How a small binder reads the surface of a glutamine amidotransferase domain, one edit at a time

The target is a glutamine amidotransferase domain-containing protein from Pseudomonadota, and the sequence used here may be just one domain of it. Glutamine amidotransferases take nitrogen from glutamine and pass it on to other molecules.

Target sequence: MGICLGAQLIATTLGGEVYQGHVKEIGWSRLTITSQGLASPLKHLEHVHVLHWHGDTFDLPESSKRLAGSIYYPNQAFAVGLNILALQFHVEVDPKSLERWLIGHATELNQAKIDILKLRQENVLYGQALLDKAKLLLRDWLNQLIPV

The binder is an 80-residue minibinder, and everything below starts from this version of it.

Starting binder sequence: MSEKRSLSDFLNGPPLLVDVGGERIFIEMNPDSEEARRDAEELERKLREAIKKNKDKRKAQAEVIRLIKETFLKYLDADQ

Backbone model:
């Protein structure tokens, strides 16, 4: 499983391209989950907001299944078989990790005209539900791992 | 209590790439606490040993999967 930069590394390693997207996607929103995504551990994310924080996007590797997109980017999640899952968005967010990211990236956020107070407020609204669903997602993914 | 083993303390960074009998397994580990760092180092050591010891590709993959599940369950169950 790879998250954010981890998903991009998986895509590159498997022959996909990573490239700069047309907009920086930073903020809380819901995914557009595909039918294959609903048949996967990603089904747990159907009704929650996830945290986006990326400027790059990727092409899908060959033989991958597209599981989700966003308003800005069709390729937000993919799987290869049962053992590889890649998520461009964050599901691992809690209050202390978000606060570190806000502090460490304040200049980037200001240059991108991101409302930092809104990000913090939306983490209060959406963060716990995301974390709860992320645990279900990860448990299902771990339980589907098989020798090949 | 649950903050000792938060999921975000373990999953936040580039994955570890592990080659098991020609199959690539990707494991996200970016520990953000002393306990998570120890768990990640121990898991990495155990994975490398399992791959060395098991010449059978299927047995090596099964052991790798078992080790991954054991470590991750510590973080999934810590919030009970």
């Amino acid at each position: 499983m790879g998250i954010c930069l981890g998903a991009q590394l998986i895509a590159t390693t498997l022959g996909g391209e990573v490239y700069q997207g047309h907009v920086k996607e930073i903020g809380w929103s819901r995914l557009t989950i595909t039918s294959q995504g609903l048949a996967s551990p990603l089904k747990h994310l159907e009704h929650v907001h996830v945290l986006h924080w990326h400027g790059d996007t990727f092409d899908l590797p060959e033989s991958s299944k597209r599981l989700a997109g966003s308003i800005y980017y069709p390729n937000q999640a993919f799987a290869v078989g049962l053992n590889i899952l890649a998520l461009q968005f964050h599901v691992e967010v809690d209050p202390k990790s978000l606060e570190r990211w806000l502090i460490g990236h304040a200049t980037e956020l200001n240059q991108a005209k991101i409302d930092i107070l809104k990000l913090r407020q939306e983490n209060v609204l959406y963060g716990q539900a995301l974390l709860d669903k992320a645990k279900l997602l990860l448990r299902d993914w771990l339980n589907q791992l098989i020798p090949v | 209590m649950s903050e000792k083993r938060s999921l975000s303390d373990f999953l936040n960074g580039p994955p570890l790439l592990v080659d098991v009998g020609g199959e690539r397994i990707f494991i996200e580990m970016n520990p953000d606490s002393e306990e998570a760092r120890r768990d990640a180092e121990e898991l990495e050591r155990k994975l490398r040993e399992a791959i060395k010891k098991n010449k059978d590709k299927r047995k090596a993959q099964a052991e790798v999967i078992r080790l991954i599940k054991e470590t991750f369950l510590k973080y999934l169950d810590a919030d009970q």

The site is a patchwork. The target's first residues, Met1 to Ile3, lead into a helix carrying Leu5, Gly6, Leu9, Ile10, Thr13 and Leu14, with Ile84 on a strand close by. A charged patch holds Glu92, Asp94, Lys96 and Arg100. A second helix offers Leu131, Lys135, Leu138 and Arg139, and the chain ends in a mostly greasy tail, Trp141 to Val148. So a binder has to cover oil and answer charge at once. Structures and outcomes alike are computed predictions made at the interface, not measurements, and whether any of these designs really binds is unknown.

The first variant is Arg24Asn/Phe26Leu, both on the binder's second strand. In the starting design, which is the first reference, Arg24 hydrogen-bonds to the backbone of target Thr13 and packs against it. Phe26 pairs backbone to backbone with Met1 and covers Ile10, Thr13 and Ile84. My comment on this pair: by prediction it seems not to matter for binding, so the reference stays. Asn24 only grazes Thr13 and Ile84, while Leu26 keeps the Met1 pairing and sits on Leu9 and Ile10. Leucine is still hydrophobic, which may be why the greasy patch tolerates it.

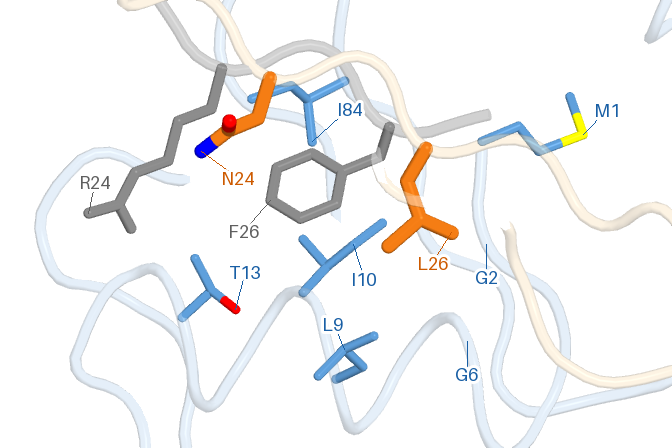
Close-up of Arg24Asn/Phe26Leu, with the old side chains in gray, the new ones in orange and the target's residues, including Met1, Leu9, Ile10, Thr13 and Ile84, in blue. Throughout, dashed lines are the polar contacts of just the one model drawn; only those that persist from model to model count as bonds in the text.

Next comes Pro15Phe/Phe72Pro. Pro15, on the first strand, packs on target Gly6 and Leu9; Phe72, on the second helix, packs on Leu138 and Leu142. The binder bearing both edits is predicted to underperform the reference, which stays. Neither new residue is placed with confidence, so the contacts can't explain the drop. Proline generally sits badly inside a helix, which may be part of it, but the two edits can't be separated.

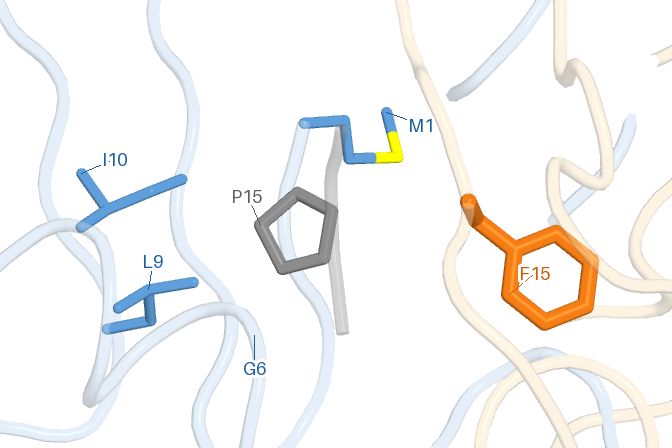
Close-up of Pro15Phe, laid onto the earlier design's pose, near target residues Met1, Gly6, Leu9 and Ile10.

Phe72Tyr revisits that helix position alone, where the phenylalanine covers target Leu138 and Leu142. The model suggests that this edit leaves affinity much higher than before, and Tyr72 is carried into the new reference. The tyrosine packs on the same two leucines. Nearby, binder Lys69 trades its packing on Leu142 for a hydrogen bond to Asn143, and the backbone of Leu76 gains one to Arg139. Tyrosine keeps the aromatic ring and adds a polar group, which may suit a spot where leucines meet polar neighbors, though no hydrogen bond from Tyr72 itself appears.

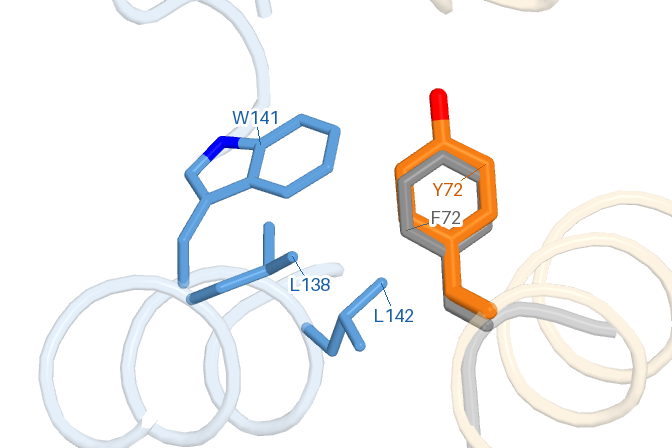
Close-up of Phe72Tyr beside target residues Leu138, Trp141 and Leu142.

Asn12Glu/Phe26Tyr edits a loop and the second strand. Asn12 hydrogen-bonds to target Glu92 and packs on it; Phe26 pairs with the Met1 backbone and covers Ile10, Thr13, Leu14 and Ile84. Should both edits be made, recognition of the target is expected to deteriorate badly, and the reference stays. Glu12 swings to a salt bridge with Arg100 and contacts with Trp101, giving up Glu92. Tyr26 keeps its pairing but loses Leu14. A polar hydroxyl in a greasy pocket is one plausible cost, but the pair doesn't say which edit hurts.

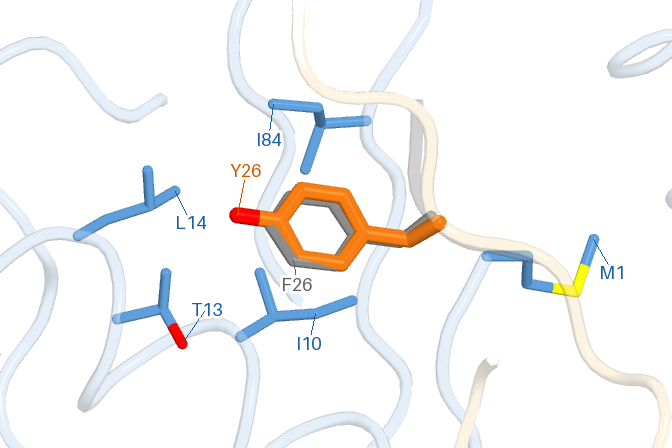
Close-up of Phe26Tyr with target residues Met1, Ile10, Thr13, Leu14 and Ile84.

Leu17Phe sits on the first strand, where the leucine has no steady contact with the target. A comment on this one: it seems to hurt binding, as predicted, and the reference stays. Oddly, Phe17 gains contacts, packing on Leu9 and Thr13. The contacts therefore don't explain the loss; the larger ring may simply fit less well among the binder's own residues.

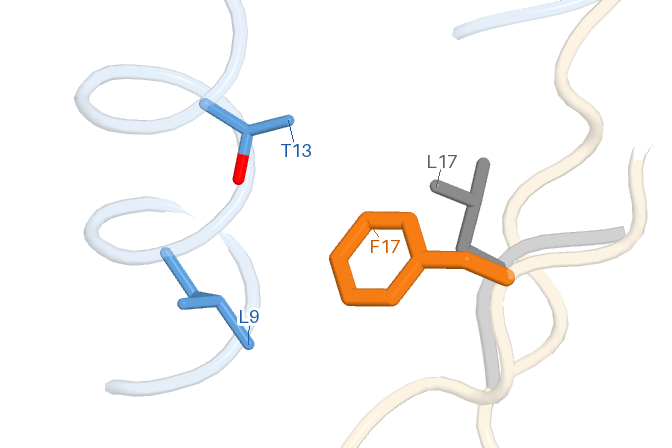
Close-up of Leu17Phe near target residues Leu9 and Thr13.

Ser8Ala/Arg24Glu pairs a loop edit with one on the second strand. Ser8 hydrogen-bonds to target Asp94, and Arg24 now makes only light contact with Thr13, Leu14, Asn83 and Ile84. The binder bearing these edits is predicted to fall far short of the reference, which stays. Ala8 leans on Glu92 without any hydrogen bond, Glu24 touches as lightly as its predecessor, and Glu28 loses its packing on Gly2 and Ile3. Alanine has no hydroxyl to offer Asp94, a likely part of the cost, though Arg24Glu may share the blame.

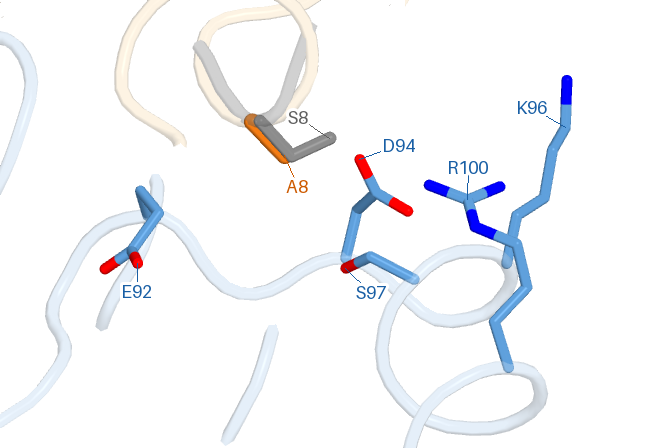
Close-up of Ser8Ala around target residues Glu92, Asp94, Lys96, Ser97 and Arg100.

Leu76Phe is near the end of the second helix. The leucine packs on target Lys135, Leu138 and Arg139, and its backbone hydrogen-bonds to Arg139. The model suggests that the edit leaves affinity far lower than before, so the reference stays. Phe76 reaches Leu142 but drops Lys135 and the backbone hydrogen bond, and neighboring Asp77 loses its salt bridge with Arg139. The bulkier ring probably crowds a spot that leucine fills neatly.

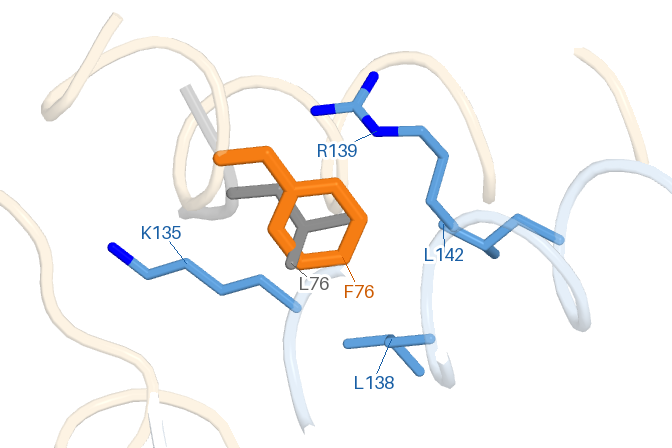
Close-up of Leu76Phe with target residues Lys135, Leu138, Arg139 and Leu142.

Leu7Ser/Asn12Lys changes two loop positions. Leu7 packs on target Glu92 and Leu131, and Asn12 hydrogen-bonds to Glu92. Should these edits be made, recognition is predicted to deteriorate sharply; the reference stays. The whole binder shifts. Ser7 has no steady contact, Lys12 forms a salt bridge with Asp94, and Asp9 loses its own with Lys96. Small, polar serine can't replace leucine's greasy cover, which may matter more than the new salt bridge, but the pair leaves that open.

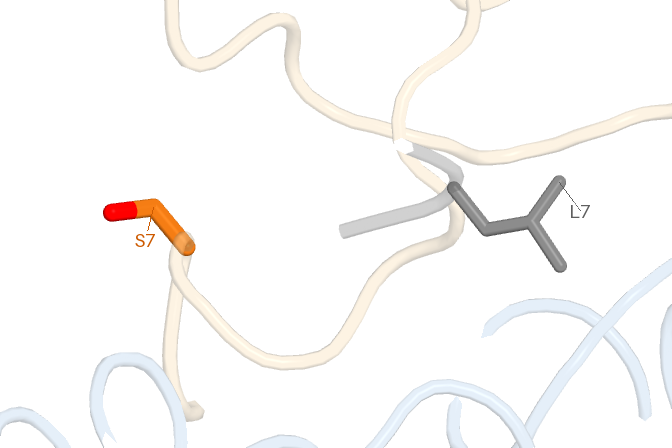
Close-up of Leu7Ser, the old binder laid onto the new pose, with no target residue close enough to be drawn.

Arg24Met/Asp77Thr comes next. Arg24 still makes only light contact, while Asp77, in the loop after the second helix, holds a salt bridge with target Arg139. Comment on the pair: it seems to hurt binding a great deal, by prediction, and the reference stays. Met24 packs on Thr13, but Thr77 touches nothing steadily. The binder shifts again, losing the Asp9 salt bridge to Lys96 and the packing of Leu11 on Ile3. Uncharged threonine can't pair with Arg139, a plausible contributor.

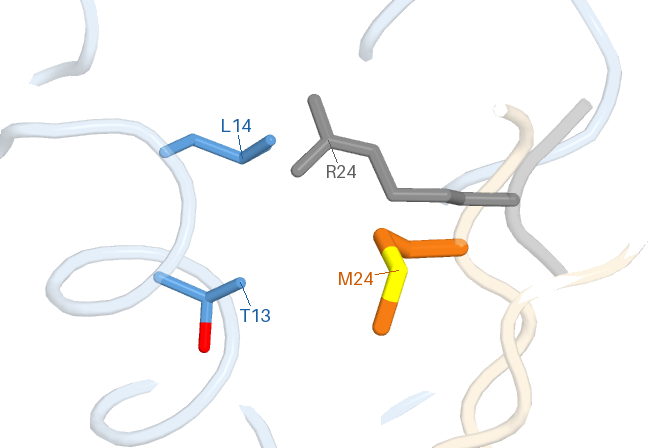
Close-up of Arg24Met near target residues Thr13 and Leu14.

Ala62Tyr/Asp77Glu returns to that loop position and adds one on the second helix. Ala62 merely grazes target Pro147; Asp77 holds the Arg139 salt bridge. The binder bearing both is predicted to perform like the reference, which is kept. Tyr62 packs on Pro147, while Glu77 only brushes Arg139, and Lys69 swaps its Asn143 hydrogen bond for packing on Leu142. Glutamate at least keeps the negative charge, and the new aromatic contact may offset what is lost.

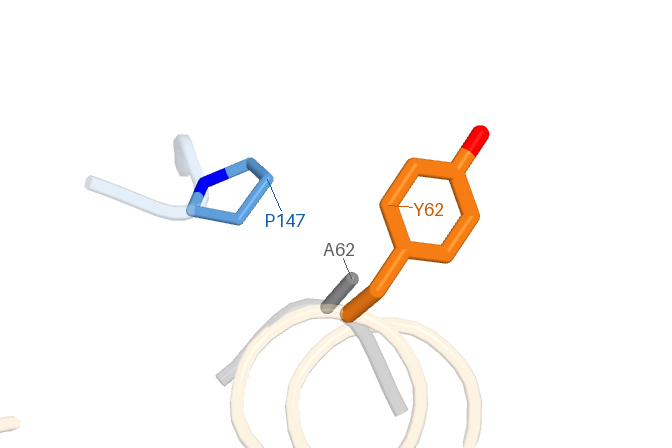
Close-up of Ala62Tyr against target residue Pro147.

Pro15Val/Lys69Thr touches the first strand and the second helix. Pro15 packs on target Gly6 and Leu9, and Lys69 hydrogen-bonds to Asn143. The model suggests that the pair leaves affinity much lower than before, and the reference stays. Neither new side chain is confidently placed, so the contacts don't settle the cause. Threonine is shorter than lysine and may not reach Asn143.

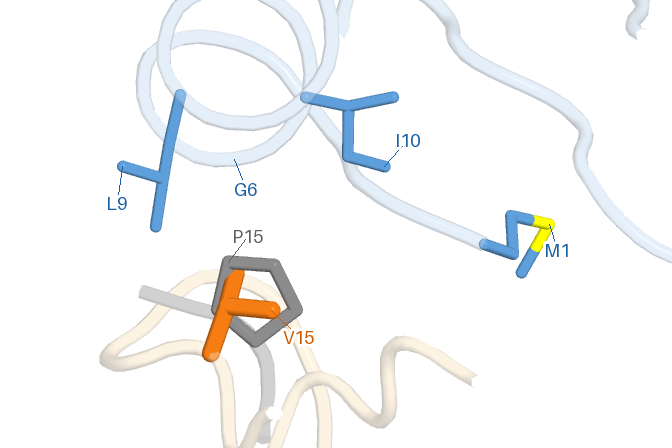
Close-up of Pro15Val near target residues Met1, Gly6, Leu9 and Ile10.

Leu7Trp/Glu28Leu joins the loop to the second strand. Leu7 covers target Glu92 and Leu131; Glu28 packs on Gly2 and Ile3 and hydrogen-bonds to the backbone of Ile3. Should both edits be made, recognition is expected to deteriorate severely, so the reference stays. Trp7 spreads over Val91, Glu92, Leu131, Ala134 and Lys135, yet Leu28 keeps only Ile3, and the Asp9 salt bridge with Lys96 disappears. Leucine's side chain can't hydrogen-bond, which may outweigh the tryptophan's wide contact.

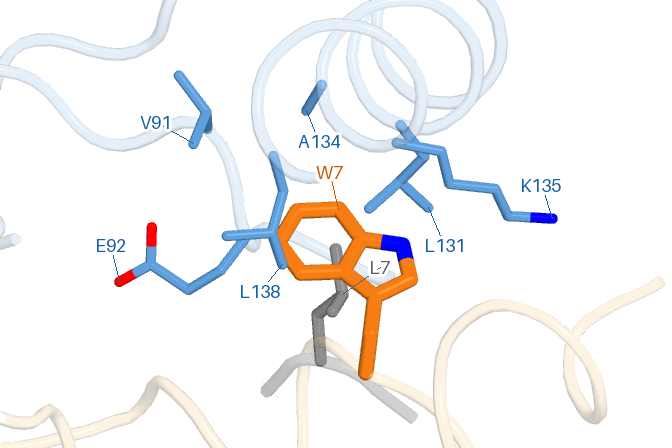
Close-up of Leu7Trp with target residues Val91, Glu92, Leu131, Ala134, Lys135 and Leu138.

Glu28Leu is then tried alone, against the same Gly2 and Ile3 contacts. Comment on this edit: it seems to hurt binding badly even by itself, as predicted, and the reference stays. Leu28 packs on Met1 instead. Arg24 regains its hydrogen bond to the Thr13 backbone, but the Asp9 salt bridge and the Lys69 hydrogen bond to Asn143 go. The lost polar contact at Ile3 is the likeliest reason, and it fits the previous variant too.

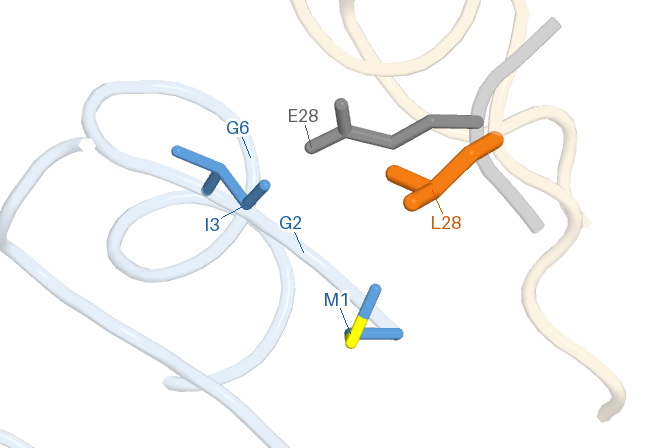
Close-up of Glu28Leu near target residues Met1, Gly2, Ile3 and Gly6.

Pro14Leu/Glu23Phe works on a loop and the start of the second strand. Pro14 barely meets target Leu9; Glu23 hydrogen-bonds to Asn83 and packs on Val148. The binder bearing both edits is predicted to outperform the reference, and both carry forward. Phe23 covers Asn83, Ile146 and Val148, Leu14 lightly touches Leu5 and Leu9, and Ile25 now packs on Trp141 and Leu145. The Asp9 salt bridge is lost along the way. A hydrophobic residue probably suits the greasy tail better than a charged one, though Pro14Leu may contribute.

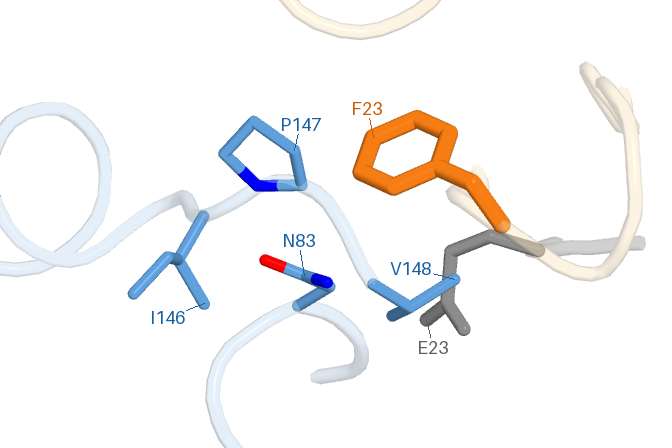
Close-up of Glu23Phe with target residues Asn83, Ile146, Pro147 and Val148.

Phe23Met/Asp32Thr edits position 23 again, plus a loop residue. Phe23 has the contacts just described, and Asp32 forms a salt bridge with target Arg100. The model suggests that this pair leaves affinity higher than before, and both edits join the reference. Met23 packs on Val148 alone and Thr32 only grazes Arg100. Elsewhere, Asp9 recovers its salt bridge with Lys96, Leu7 reaches Lys135 and Ile25 reaches Asn83. Methionine stays hydrophobic with less bulk, which may let its neighbors settle, but the credit can't be divided.

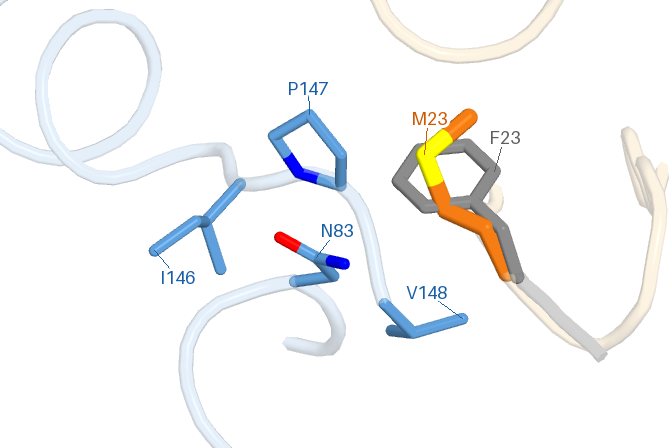
Close-up of Phe23Met with target residues Asn83, Ile146, Pro147 and Val148.

Met23Tyr/Gln61Ile faces the same tail. Met23 packs on target Val148; Gln61, on the second helix, packs on Pro147 and hydrogen-bonds to the Val148 backbone. Should these edits be made, recognition is predicted to deteriorate, and the reference stays. Tyr23 packs on Asn83 and Val148 and gains a hydrogen bond to the Ile146 backbone, while Ile61 keeps only Pro147. Isoleucine's side chain can't hydrogen-bond, a possible cause, though Tyr23 isn't cleared.

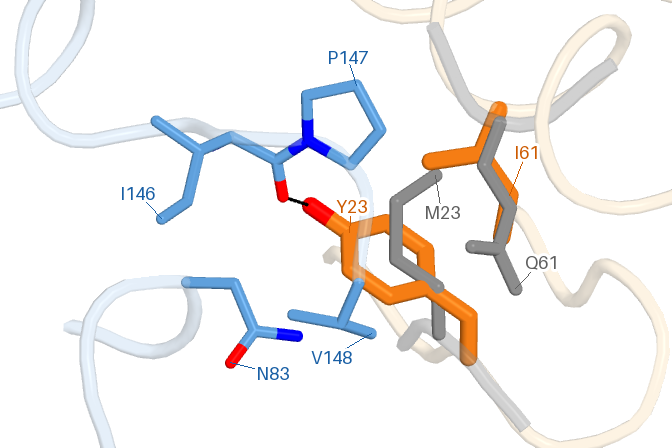
Close-up of Met23Tyr/Gln61Ile with target residues Asn83, Ile146, Pro147 and Val148.

Leu7Thr tests the loop leucine alone while it covers target Glu92, Leu131 and Lys135. Comment on this edit: it seems to hurt binding, again by prediction, and the reference stays. Thr7 only skims Lys135 and Leu138, and Asp9 loses Lys96 once more, despite new packing of Leu11 on Leu138. Threonine is smaller and more polar, so it likely gives up greasy cover.

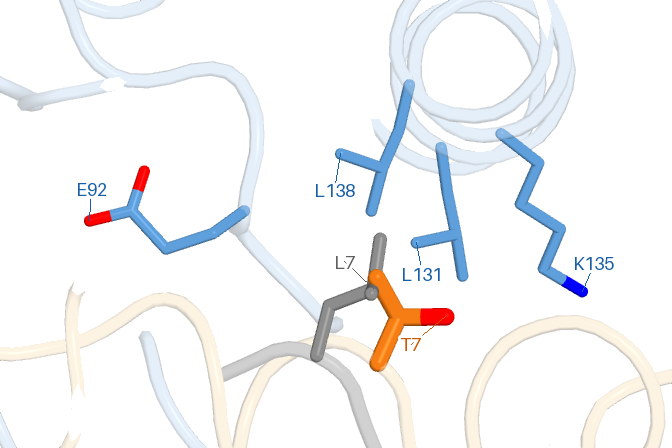
Close-up of Leu7Thr with target residues Glu92, Leu131, Lys135 and Leu138.

That leaves the reference as the overall best: the starting design plus Pro14Leu, Glu23Met, Asp32Thr and Phe72Tyr. It is predicted to be far better than the start, with a confidently modelled interface.

Best binder sequence: MSEKRSLSDFLNGLPLLVDVGGMRIFIEMNPTSEEARRDAEELERKLREAIKKNKDKRKAQAEVIRLIKETYLKYLDADQ

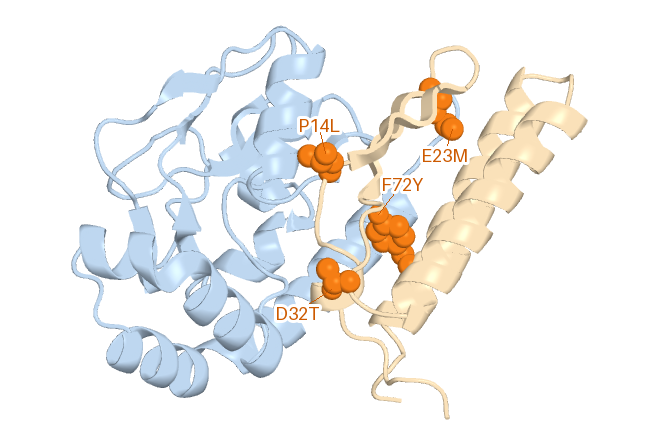
The whole complex, target in pale blue and binder in pale orange, with the side chains that differ from the start shown as orange spheres.

What does this target want from a binder? The clearest lessons come from single edits. The predictions favor tyrosine at 72, over the leucines at 138 and 142; leucine at 7, against Leu131; leucine rather than phenylalanine at 76 and at 17; and glutamate at 28, hydrogen-bonded to the Ile3 backbone. Bigger isn't automatically better, and a greasy swap fails where a polar contact is doing the work.

Other lessons rest on paired edits and deserve more doubt. Position 23, facing the target's tail, seems to prefer a hydrophobic side chain, with methionine in the best design. Position 26 appears to accept phenylalanine or leucine, while tyrosine appears only in a losing pair. Pro15, Ser8, Asn12, Gln61 and Lys69 are best left alone, since every change tried there sits in a variant predicted to be worse.

Charge needs case-by-case judgment. Asp9 opposite Lys96 is worth keeping, though one improved variant does without it. Asp77 opposite Arg139 can become glutamate alongside Ala62Tyr at no predicted cost, but threonine there falls in a losing pair. Asp32 gives up its salt bridge with Arg100 in a variant that improves. Overall, the predictions favor fitted hydrophobic cover on the helices and tail, a few well-kept polar contacts around it, and caution with bulk, with proline in the second helix, and with trading either kind of contact for the other.